Mutating a nanobody against a bacterial CRM domain protein

The target was a CRM domain-containing protein from Pseudomonadota, possibly a single domain of it, with this sequence: MNPIEKKKLKAQAHPLKPVVMIGQSGLTPAVLKEINVALDAHELIKVKIRAERDERTVISEQICTETQAELVQSVGQVAVIYRKNPKK

The site combined helices and neighbouring loops, and the starting binder was this nanobody: EVQLVESGGGVVQPGGSLRLSCVASRITFPIPLMAWYRQTPGNQRDWLATILINGRAAYADSVKGRFTVSRDNAKNTVYLQMNSLRPEDTALYYCRDKWGGYWGQGTLVTVSS

This is the structural model for those sequences.
């Protein structure tokens, strides 16, 4: 993803609300399935991660690894991730 | 059905070191996210460190620089190396499978002179 594309995605993400929450249960297969469904449907989603800052960073990396999504930005407890659905 | 067993707790003097182990059993794959927590009486469990399957780790500010988490995926084991221990590190230490949501039973660490 080039810098111009990333900037556009950040702007598009601004009004979105989180569609998936990760709490004390952690990053489970069920949560990953929700994230994959949301990425297929919307391509650009917000995931709220209720964890300390450094832990949020590694959880976000794991999410992107498991879903093959790209991290667009992190703001507070929210990670913005993007995965293109070629069928759209 | 994952089982997590912590070990390595004990009594040490301030400034001392301990190495905790957490062995995961009844699994068919290395657990993607493992974490360490600790708990003192009357308080919630505090997050200390999380380690990914590739070895990348994150730490709470309270233990950064003193504690190191590591893992041996072939042994399904996660370690917590605790250095420069202080009396306030006295707690029941738990490992957690943050992928499946399982907790271990805990191992007690006491730091006192």
């Amino acid at each position: 993803m080039n810098p111009i594309e990333k900037k556009k995605l950040k702007a598009q993400a601004h009004p979105l609300k989180p569609v998936v929450m990760i709490g004390q249960s952690g990053l489970t297969p069920a949560v990953l399935k929700e994230i994959n469904v949301a990425l297929d449907a919307h391509e650009l989603i917000k995931v709220k991660i209720r964890a300390e800052r450094d832990e949020r960073t590694v959880i976000s990396e794991q999410i992107c690894t498991e879903t093959q999504a790209e991290l667009v930005q992190s703001v507070g407890q929210v990670a913005v991730i993007y995965r293109k659905n070629p069928k759209k | 059905e994952v089982q997590l067993v912590e070990s390595g707790g004990g009594v040490v003097q301030p400034g001392g070191s301990l190495r905790l182990s957490c062995v995961a059993s009844r699994i068919t794959f290395p657990i993607p996210l493992m974490a360490w927590y600790r708990q003192t009486p009357g308080n919630q469990r505090d997050w200390l460190a999380t380690i990914l399957i590739n070895g990348r780790a994150a730490y709470a500010d309270s233990v950064k620089g003193r504690f190191t988490v590591s893992r041996d995926n072939a042994k399904n084991t996660v370690y917590l190396q605790m250095n420069s221990l202080r009396p306030e590190d006295t707690a029941l230490y738990y490992c957690r499978d943050k992928w499946g949501g399982y907790w271990g039973q805990g191992t007690l660490v006491t730091v006192s002179s």

Residues are numbered sequentially along each chain, not by an antibody scheme. The target presented acidic side chains (Glu52, Asp54, Glu55 and Glu61) alongside hydrophobic ones (Leu27, Pro29, Leu32 and Val58). The nanobody faced them with part of its framework and its three binding loops, CDR1, CDR2 and CDR3.

All mutations were in the binder, and each variant was compared with the template, the best design up to that point. The structures and outcomes alike were computed predictions, plausible but untested by experiment.

1. Thr50 in CDR2, which lay against target Glu55 and hydrogen-bonded to it, was mutated to Tyr. The variant ranked lower and was set aside. It could not be placed reliably on the target, perhaps because the ring was too large for the space beside the glutamate.

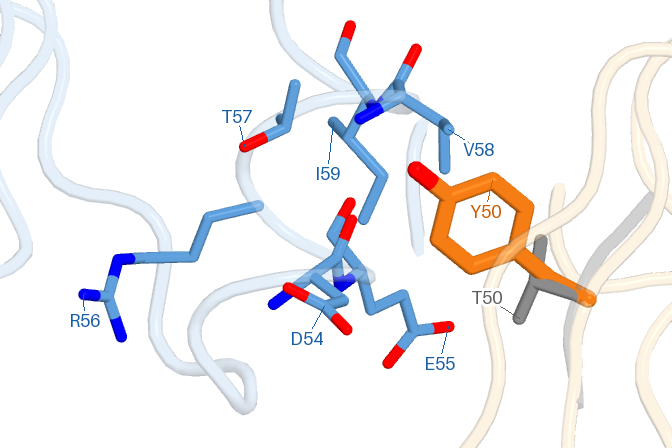
Thr50 to Tyr is overlaid on the template pose near target Glu55 and Val58, with the old side chain gray, the new one orange and target residues blue. The close-ups each come from a single predicted structure, whose polar contacts are dashed; the discussion ignores those that don't recur across predictions.

2. Two CDR3 mutations were combined, Lys98 to Asn and Trp99 to Phe. The lysine had a salt bridge with target Glu55 and a main-chain hydrogen bond with target Leu27, while the tryptophan covered target Leu27, Pro29 and Leu32. The pair was predicted to be harmful and was dropped. No dependable complex emerged. Losing the charge or shrinking the ring could have been responsible.

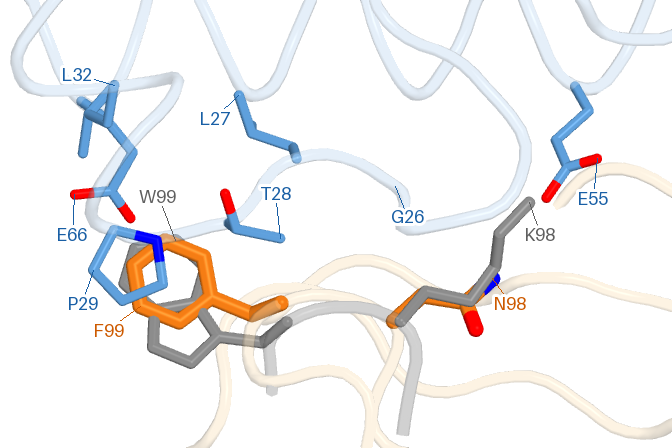
Lys98 to Asn and Trp99 to Phe are shown with target Leu27, Pro29, Leu32 and Glu55.

3. Tyr59 to His altered a CDR2 residue that only grazed target Asp54. The ranking hardly moved, and the template was retained. Histidine grazed the same aspartate, suggesting that this side chain mattered little, although binder Leu33 lost its packing against target Gln62.

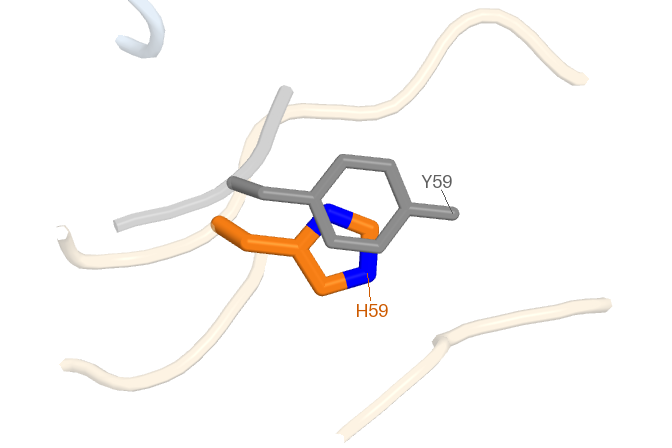
Tyr59 to His is shown with no target residue close enough to draw.

4. Thr50 to Arg was paired with Trp99 to Leu, replacing a hydrogen-bond partner of target Glu55 and the ring over target Leu27, Pro29 and Leu32. The variant was predicted to bind worse and was discarded. Its placement was uncertain. Arginine complements glutamate in charge but may have been too long here, and leucine may have covered too little surface.

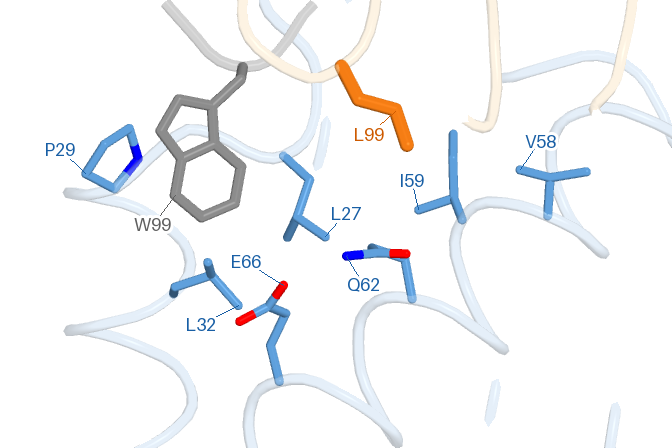
Trp99 to Leu is shown with target Leu27, Pro29 and Leu32.

5. Leu33 to Ile in CDR1 accompanied Leu52 to Tyr in CDR2. The first leucine had rested on target Leu27 and Gln62, the second on target Val58 and Gln62. This combination ranked below the template, which stayed. The model found no convincing arrangement. Crowding by tyrosine was plausible, but the two effects could not be separated.

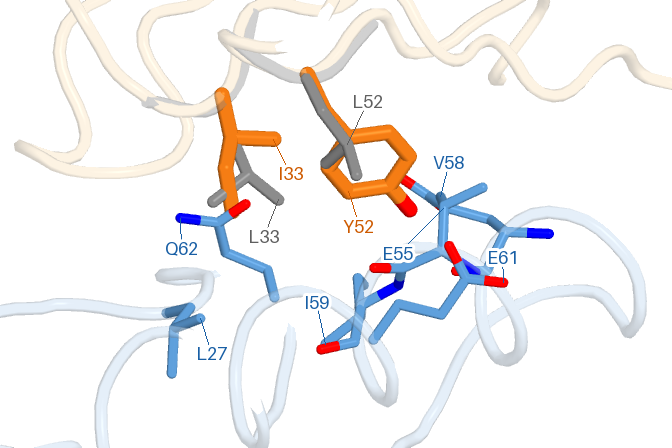
Leu33 to Ile and Leu52 to Tyr are overlaid on the template pose near target Leu27, Val58 and Gln62.

6. Pro32 in CDR1, in marginal contact with target Gln62, became Val. The mutation was predicted to be harmful and was not kept. The binder's position became uncertain, which so slight a contact did not explain. Proline restricts the backbone and may have held the loop in shape.

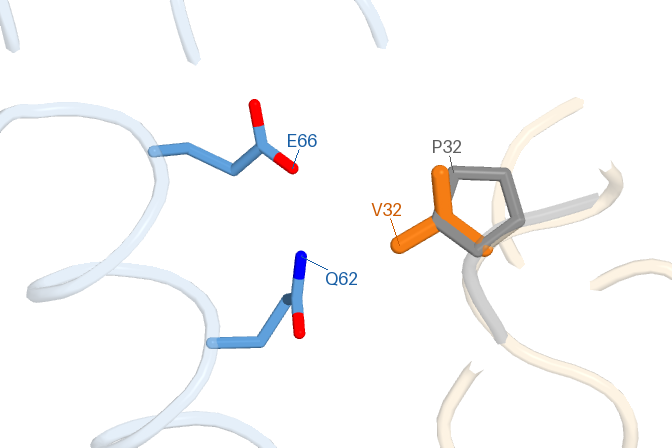
Pro32 to Val is shown with target Gln62 and Glu66.

7. Trp99 to Tyr changed the ring lying on target Leu27, Pro29 and Leu32. This variant was predicted to bind far better and became the template. Tyrosine still packed against target Pro29 and Leu32, but no longer against Leu27. A smaller aromatic with a polar tip may have fitted this patch more comfortably, though the contacts alone did not account for the gain.

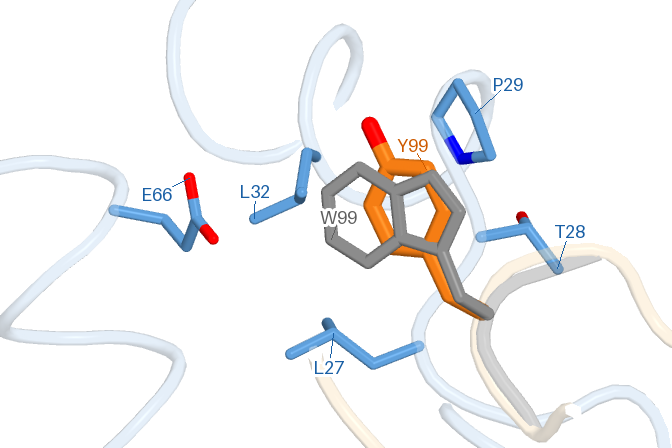
Trp99 to Tyr is shown with target Leu27, Pro29, Leu32 and Glu66.

8. Lys98 to Leu replaced the residue that paired with target Glu55 and bonded to the backbone of target Leu27. The variant ranked far lower and was rejected. It had no reliable pose. Leucine can form the same backbone bond but no salt bridge, so the missing charge was the likely cause.

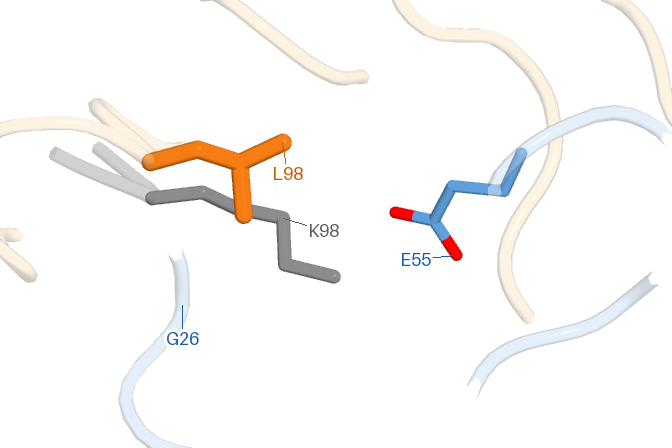
Lys98 to Leu is shown with target Gly26 and Glu55.

9. Thr50, hydrogen-bonded to target Glu55, was changed to His. Predicted binding was far worse, and threonine stayed. The new contacts could not be established. Histidine can also donate a hydrogen bond, so, as with tyrosine, the size and shape of the ring were probably at fault.

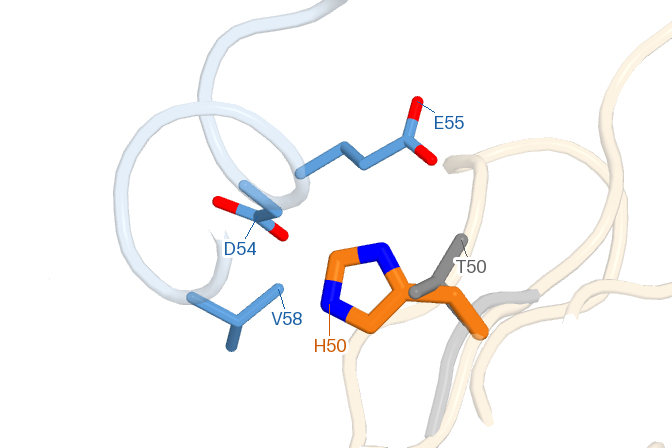
Thr50 to His is overlaid on the template pose near target Asp54, Glu55 and Val58.

10. Ala58 to Gly removed a CDR2 methyl group that sat against target Asp54 and Val58. The mutation was predicted to be helpful and joined Tyr99 in the template. Glycine only brushed those residues, but the backbone of binder Tyr59 gained a hydrogen bond to target Asp54, and binder Asp61 was no longer close to that like charge. The smaller, more flexible residue may have let this segment settle more favorably.

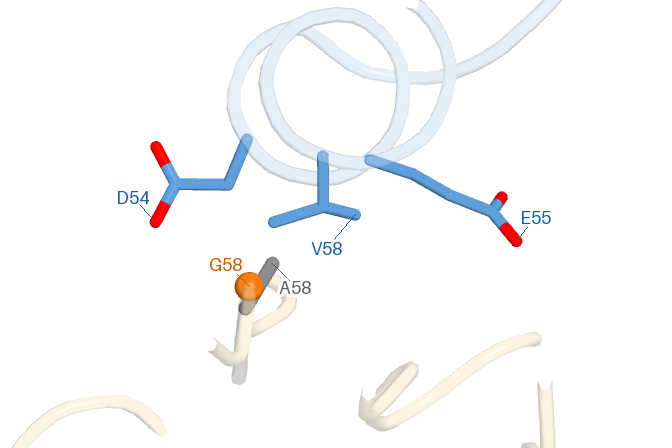
Ala58 to Gly is shown with target Asp54, Glu55 and Val58.

11. Lys98 to Leu was made in the updated template, where lysine still engaged target Glu55 and the Leu27 backbone. The variant ranked far lower and was dropped. Again no trustworthy complex resulted, suggesting that Gly58 had not relieved the need for the salt bridge.

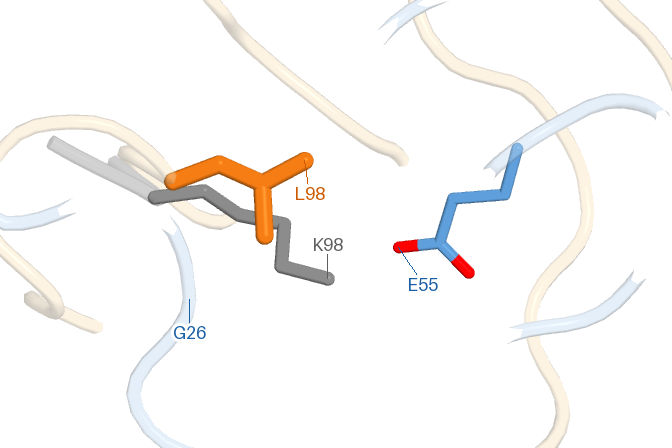
Lys98 to Leu appears beside target Gly26 and Glu55.

12. Leu33 to Trp was combined with Gly58 to Asn. The leucine had contacted target Leu27 and Gln62, and the glycine had skimmed target Asp54 and Val58. Together the mutations were predicted to be very harmful, and neither was kept. The pose was unresolved. Both added bulk, so either could have crowded the interface.

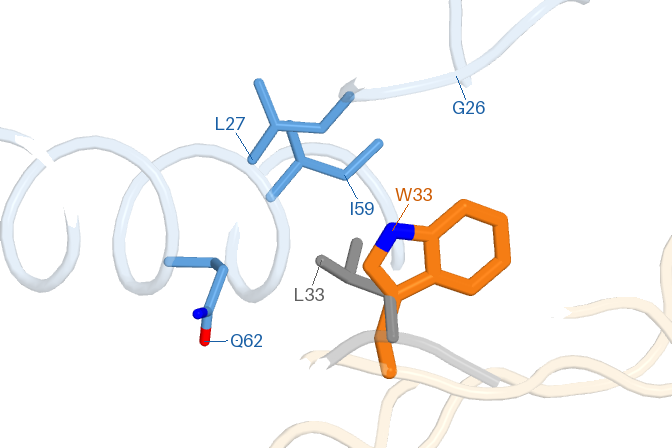
Leu33 to Trp is overlaid on the template pose near target Leu27, Ile59 and Gln62.

13. Lys98 to Asn and Tyr99 to Leu replaced the charged partner of target Glu55 and the ring on target Pro29 and Leu32. The variant was predicted to bind far worse, leaving the template unchanged. It could not be positioned with confidence. Loss of the salt bridge might have been enough, so the cost of Leu99 remained unknown.

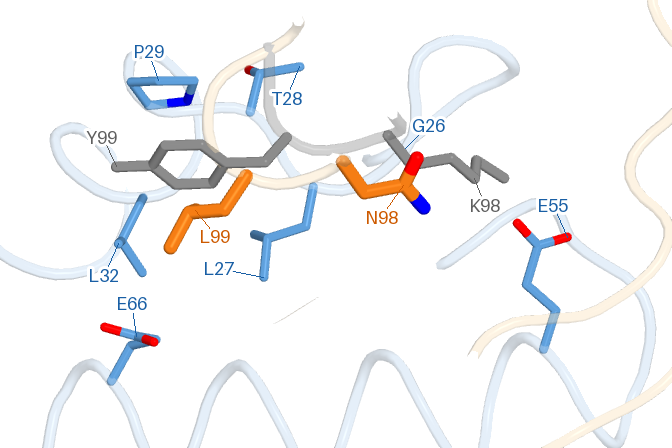
Lys98 to Asn and Tyr99 to Leu are shown with target Pro29, Leu32 and Glu55.

14. Leu33, which leaned on target Leu27 and Gln62, was mutated to Arg. This variant fell far below the template and was discarded. No clear pose was obtained. A long, charged side chain probably suited the hydrophobic surface around target Leu27 poorly, despite the acidic residues elsewhere in the site.

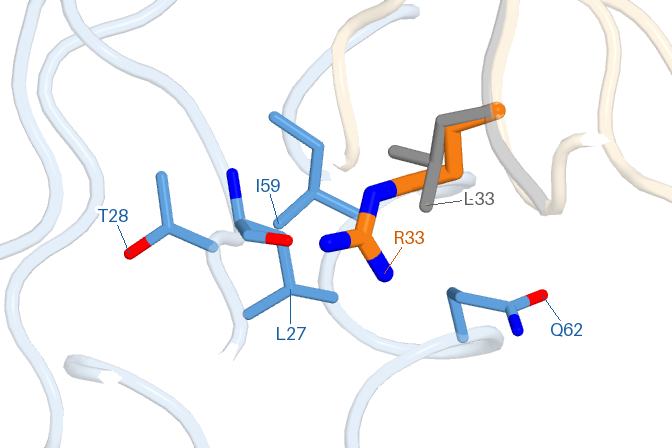
Leu33 to Arg is overlaid on the template pose near target Leu27, Ile59 and Gln62.

15. Tyr59 to Phe removed the hydroxyl from a residue whose backbone bonded to target Asp54. The mutation was predicted to be harmless but offered no gain, so tyrosine remained. Phenylalanine made only light contact with the aspartate, and the hydrogen bond was gone. That bond was therefore unlikely to be the whole explanation for the benefit of Gly58.

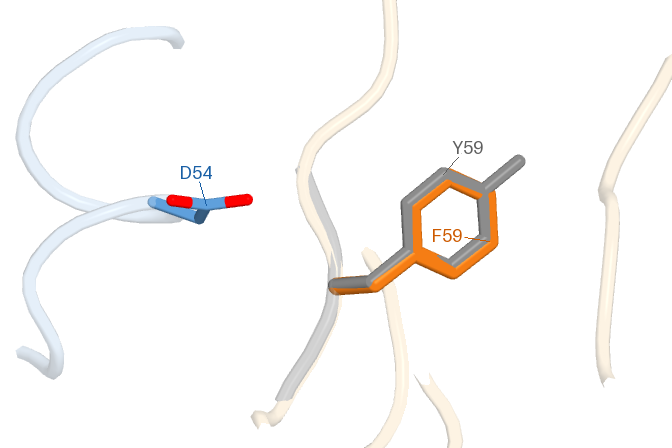
Tyr59 to Phe is shown with target Asp54.

16. Tyr59 to Trp came with Lys98 to Leu. The tyrosine's backbone had bonded to target Asp54, and the lysine had held target Glu55 and Leu27. The pair ranked far lower and was not adopted. Its contacts were uncertain. Leu98 alone had produced similar falls, so little could be inferred about Trp59.

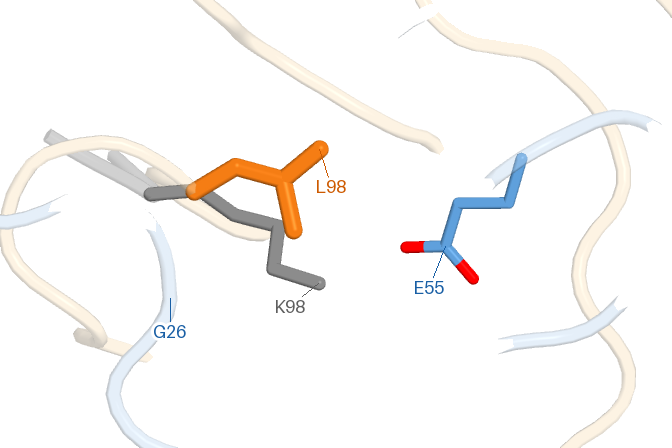
Lys98 to Leu is drawn with target Gly26 and Glu55.

17. Gly58, lightly touching target Asp54 and Val58, became Tyr. The variant was predicted to bind far worse, and glycine was retained. No credible complex was found. Since glycine had outranked alanine, the simplest reading was that the target helix left little room for a side chain here.

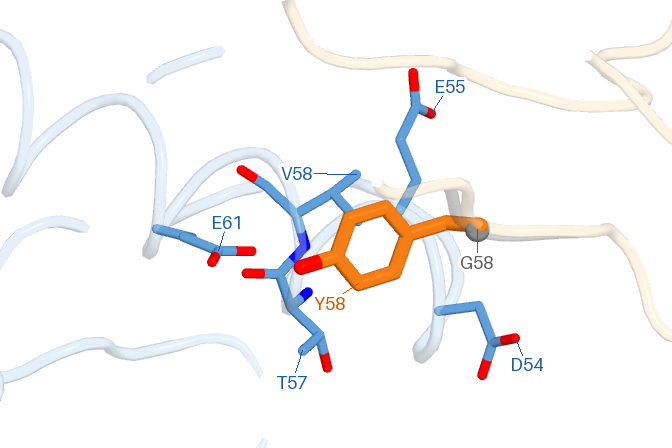
Gly58 to Tyr is overlaid on the template pose near target Asp54, Thr57 and Val58.

18. Thr50 to Leu was joined by Leu52 to Met. In this template, the threonine bonded to target Glu55 and packed against it and Val58, while the leucine met target Val58, Glu61 and Gln62. The variant ranked lower and was set aside. Both new residues kept the packing, but Leu50 could not supply the hydrogen bond. Binder Trp47 also lost its bond to target Glu55, and binder Leu33 its packing on target Leu27. Depriving the glutamate of two partners was a likely cost, although neither mutation was tested alone.

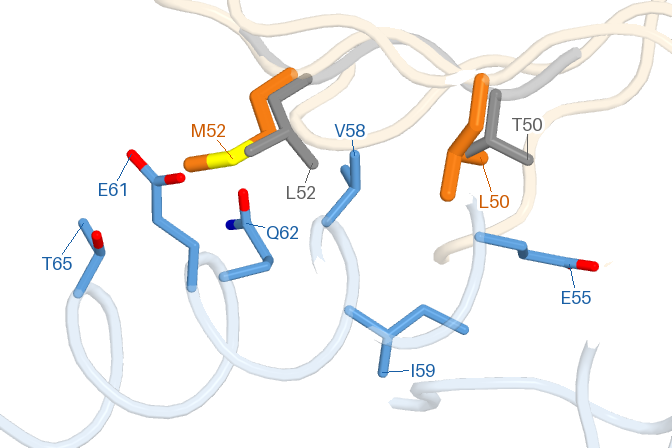
Thr50 to Leu and Leu52 to Met are shown with target Glu55, Val58, Glu61 and Gln62.

19. Leu33 to Ile was paired with Leu52 to Val. The former leucine had rested on target Leu27 and Gln62, the latter on target Val58, Glu61 and Gln62. The variant was predicted to bind better and became the template. Ile33 only brushed target Leu27 and Ile59, while Val52 kept its packing against target Val58 and Gln62. These sparser contacts did not explain the gain, though compact branched residues may have fitted more easily. Neither mutation could be credited alone, but the contrast with variant 5, which carried Ile33 in an earlier template, suggested that position 52 preferred valine to tyrosine.

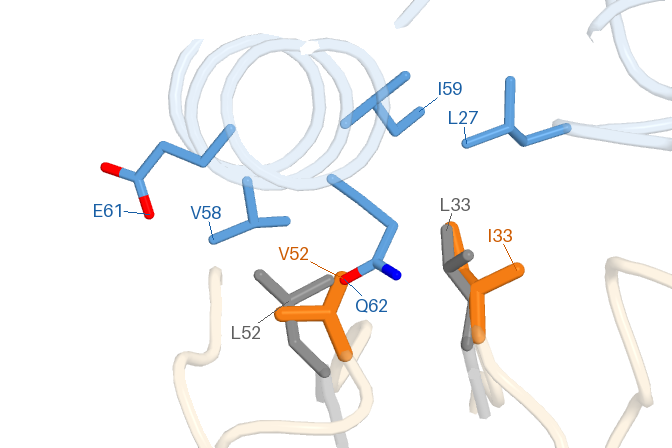
Leu33 to Ile and Leu52 to Val are shown with target Leu27, Val58, Ile59 and Gln62.

The best design carried Leu33 to Ile, Leu52 to Val, Ala58 to Gly and Trp99 to Tyr. It ranked far higher than the starting nanobody, and its interface was predicted with moderate confidence.

Its sequence was: EVQLVESGGGVVQPGGSLRLSCVASRITFPIPIMAWYRQTPGNQRDWLATIVINGRAGYADSVKGRFTVSRDNAKNTVYLQMNSLRPEDTALYYCRDKYGGYWGQGTLVTVSS

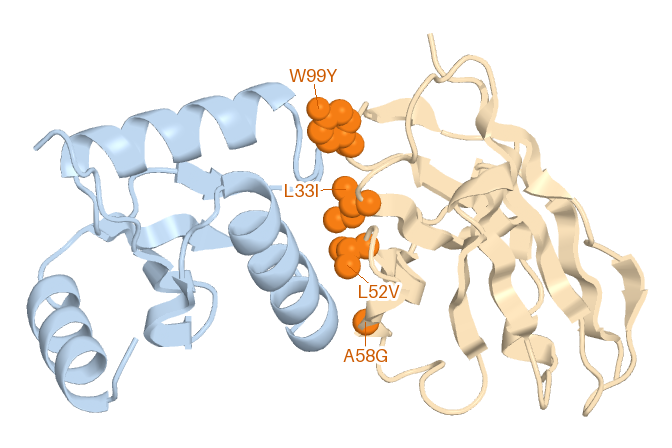
The final complex is shown with the target pale blue, the binder pale orange and the side chains that differ from the start as orange spheres.

Overall, the predictions favored a binder that gave target Glu55 several polar partners: hydrogen bonds from Trp47 and the small Thr50, and a salt bridge from Lys98. Binder Arg56 and Lys64 paired with target Glu61 and Asp54 respectively, and binder Arg96 bonded to the backbone of target Gln24, although these three and Trp47 were never mutated. Over target Pro29 and Leu32, tyrosine was the preferred residue at binder position 99. The model also favored compact aliphatic residues at binder positions 33 and 52 and glycine at 58, while position 59 tolerated histidine or phenylalanine.

The predictions argued against removing the binder's charge at 98 or its proline at 32, placing arginine at 33, or putting rings at 50 or 58. Rings at 33 and 52 were also suspect, though tested only in pairs. The favored binder matched the target's acidic groups with well-placed donors and positive charges, and kept its side chains small where it approached the helix.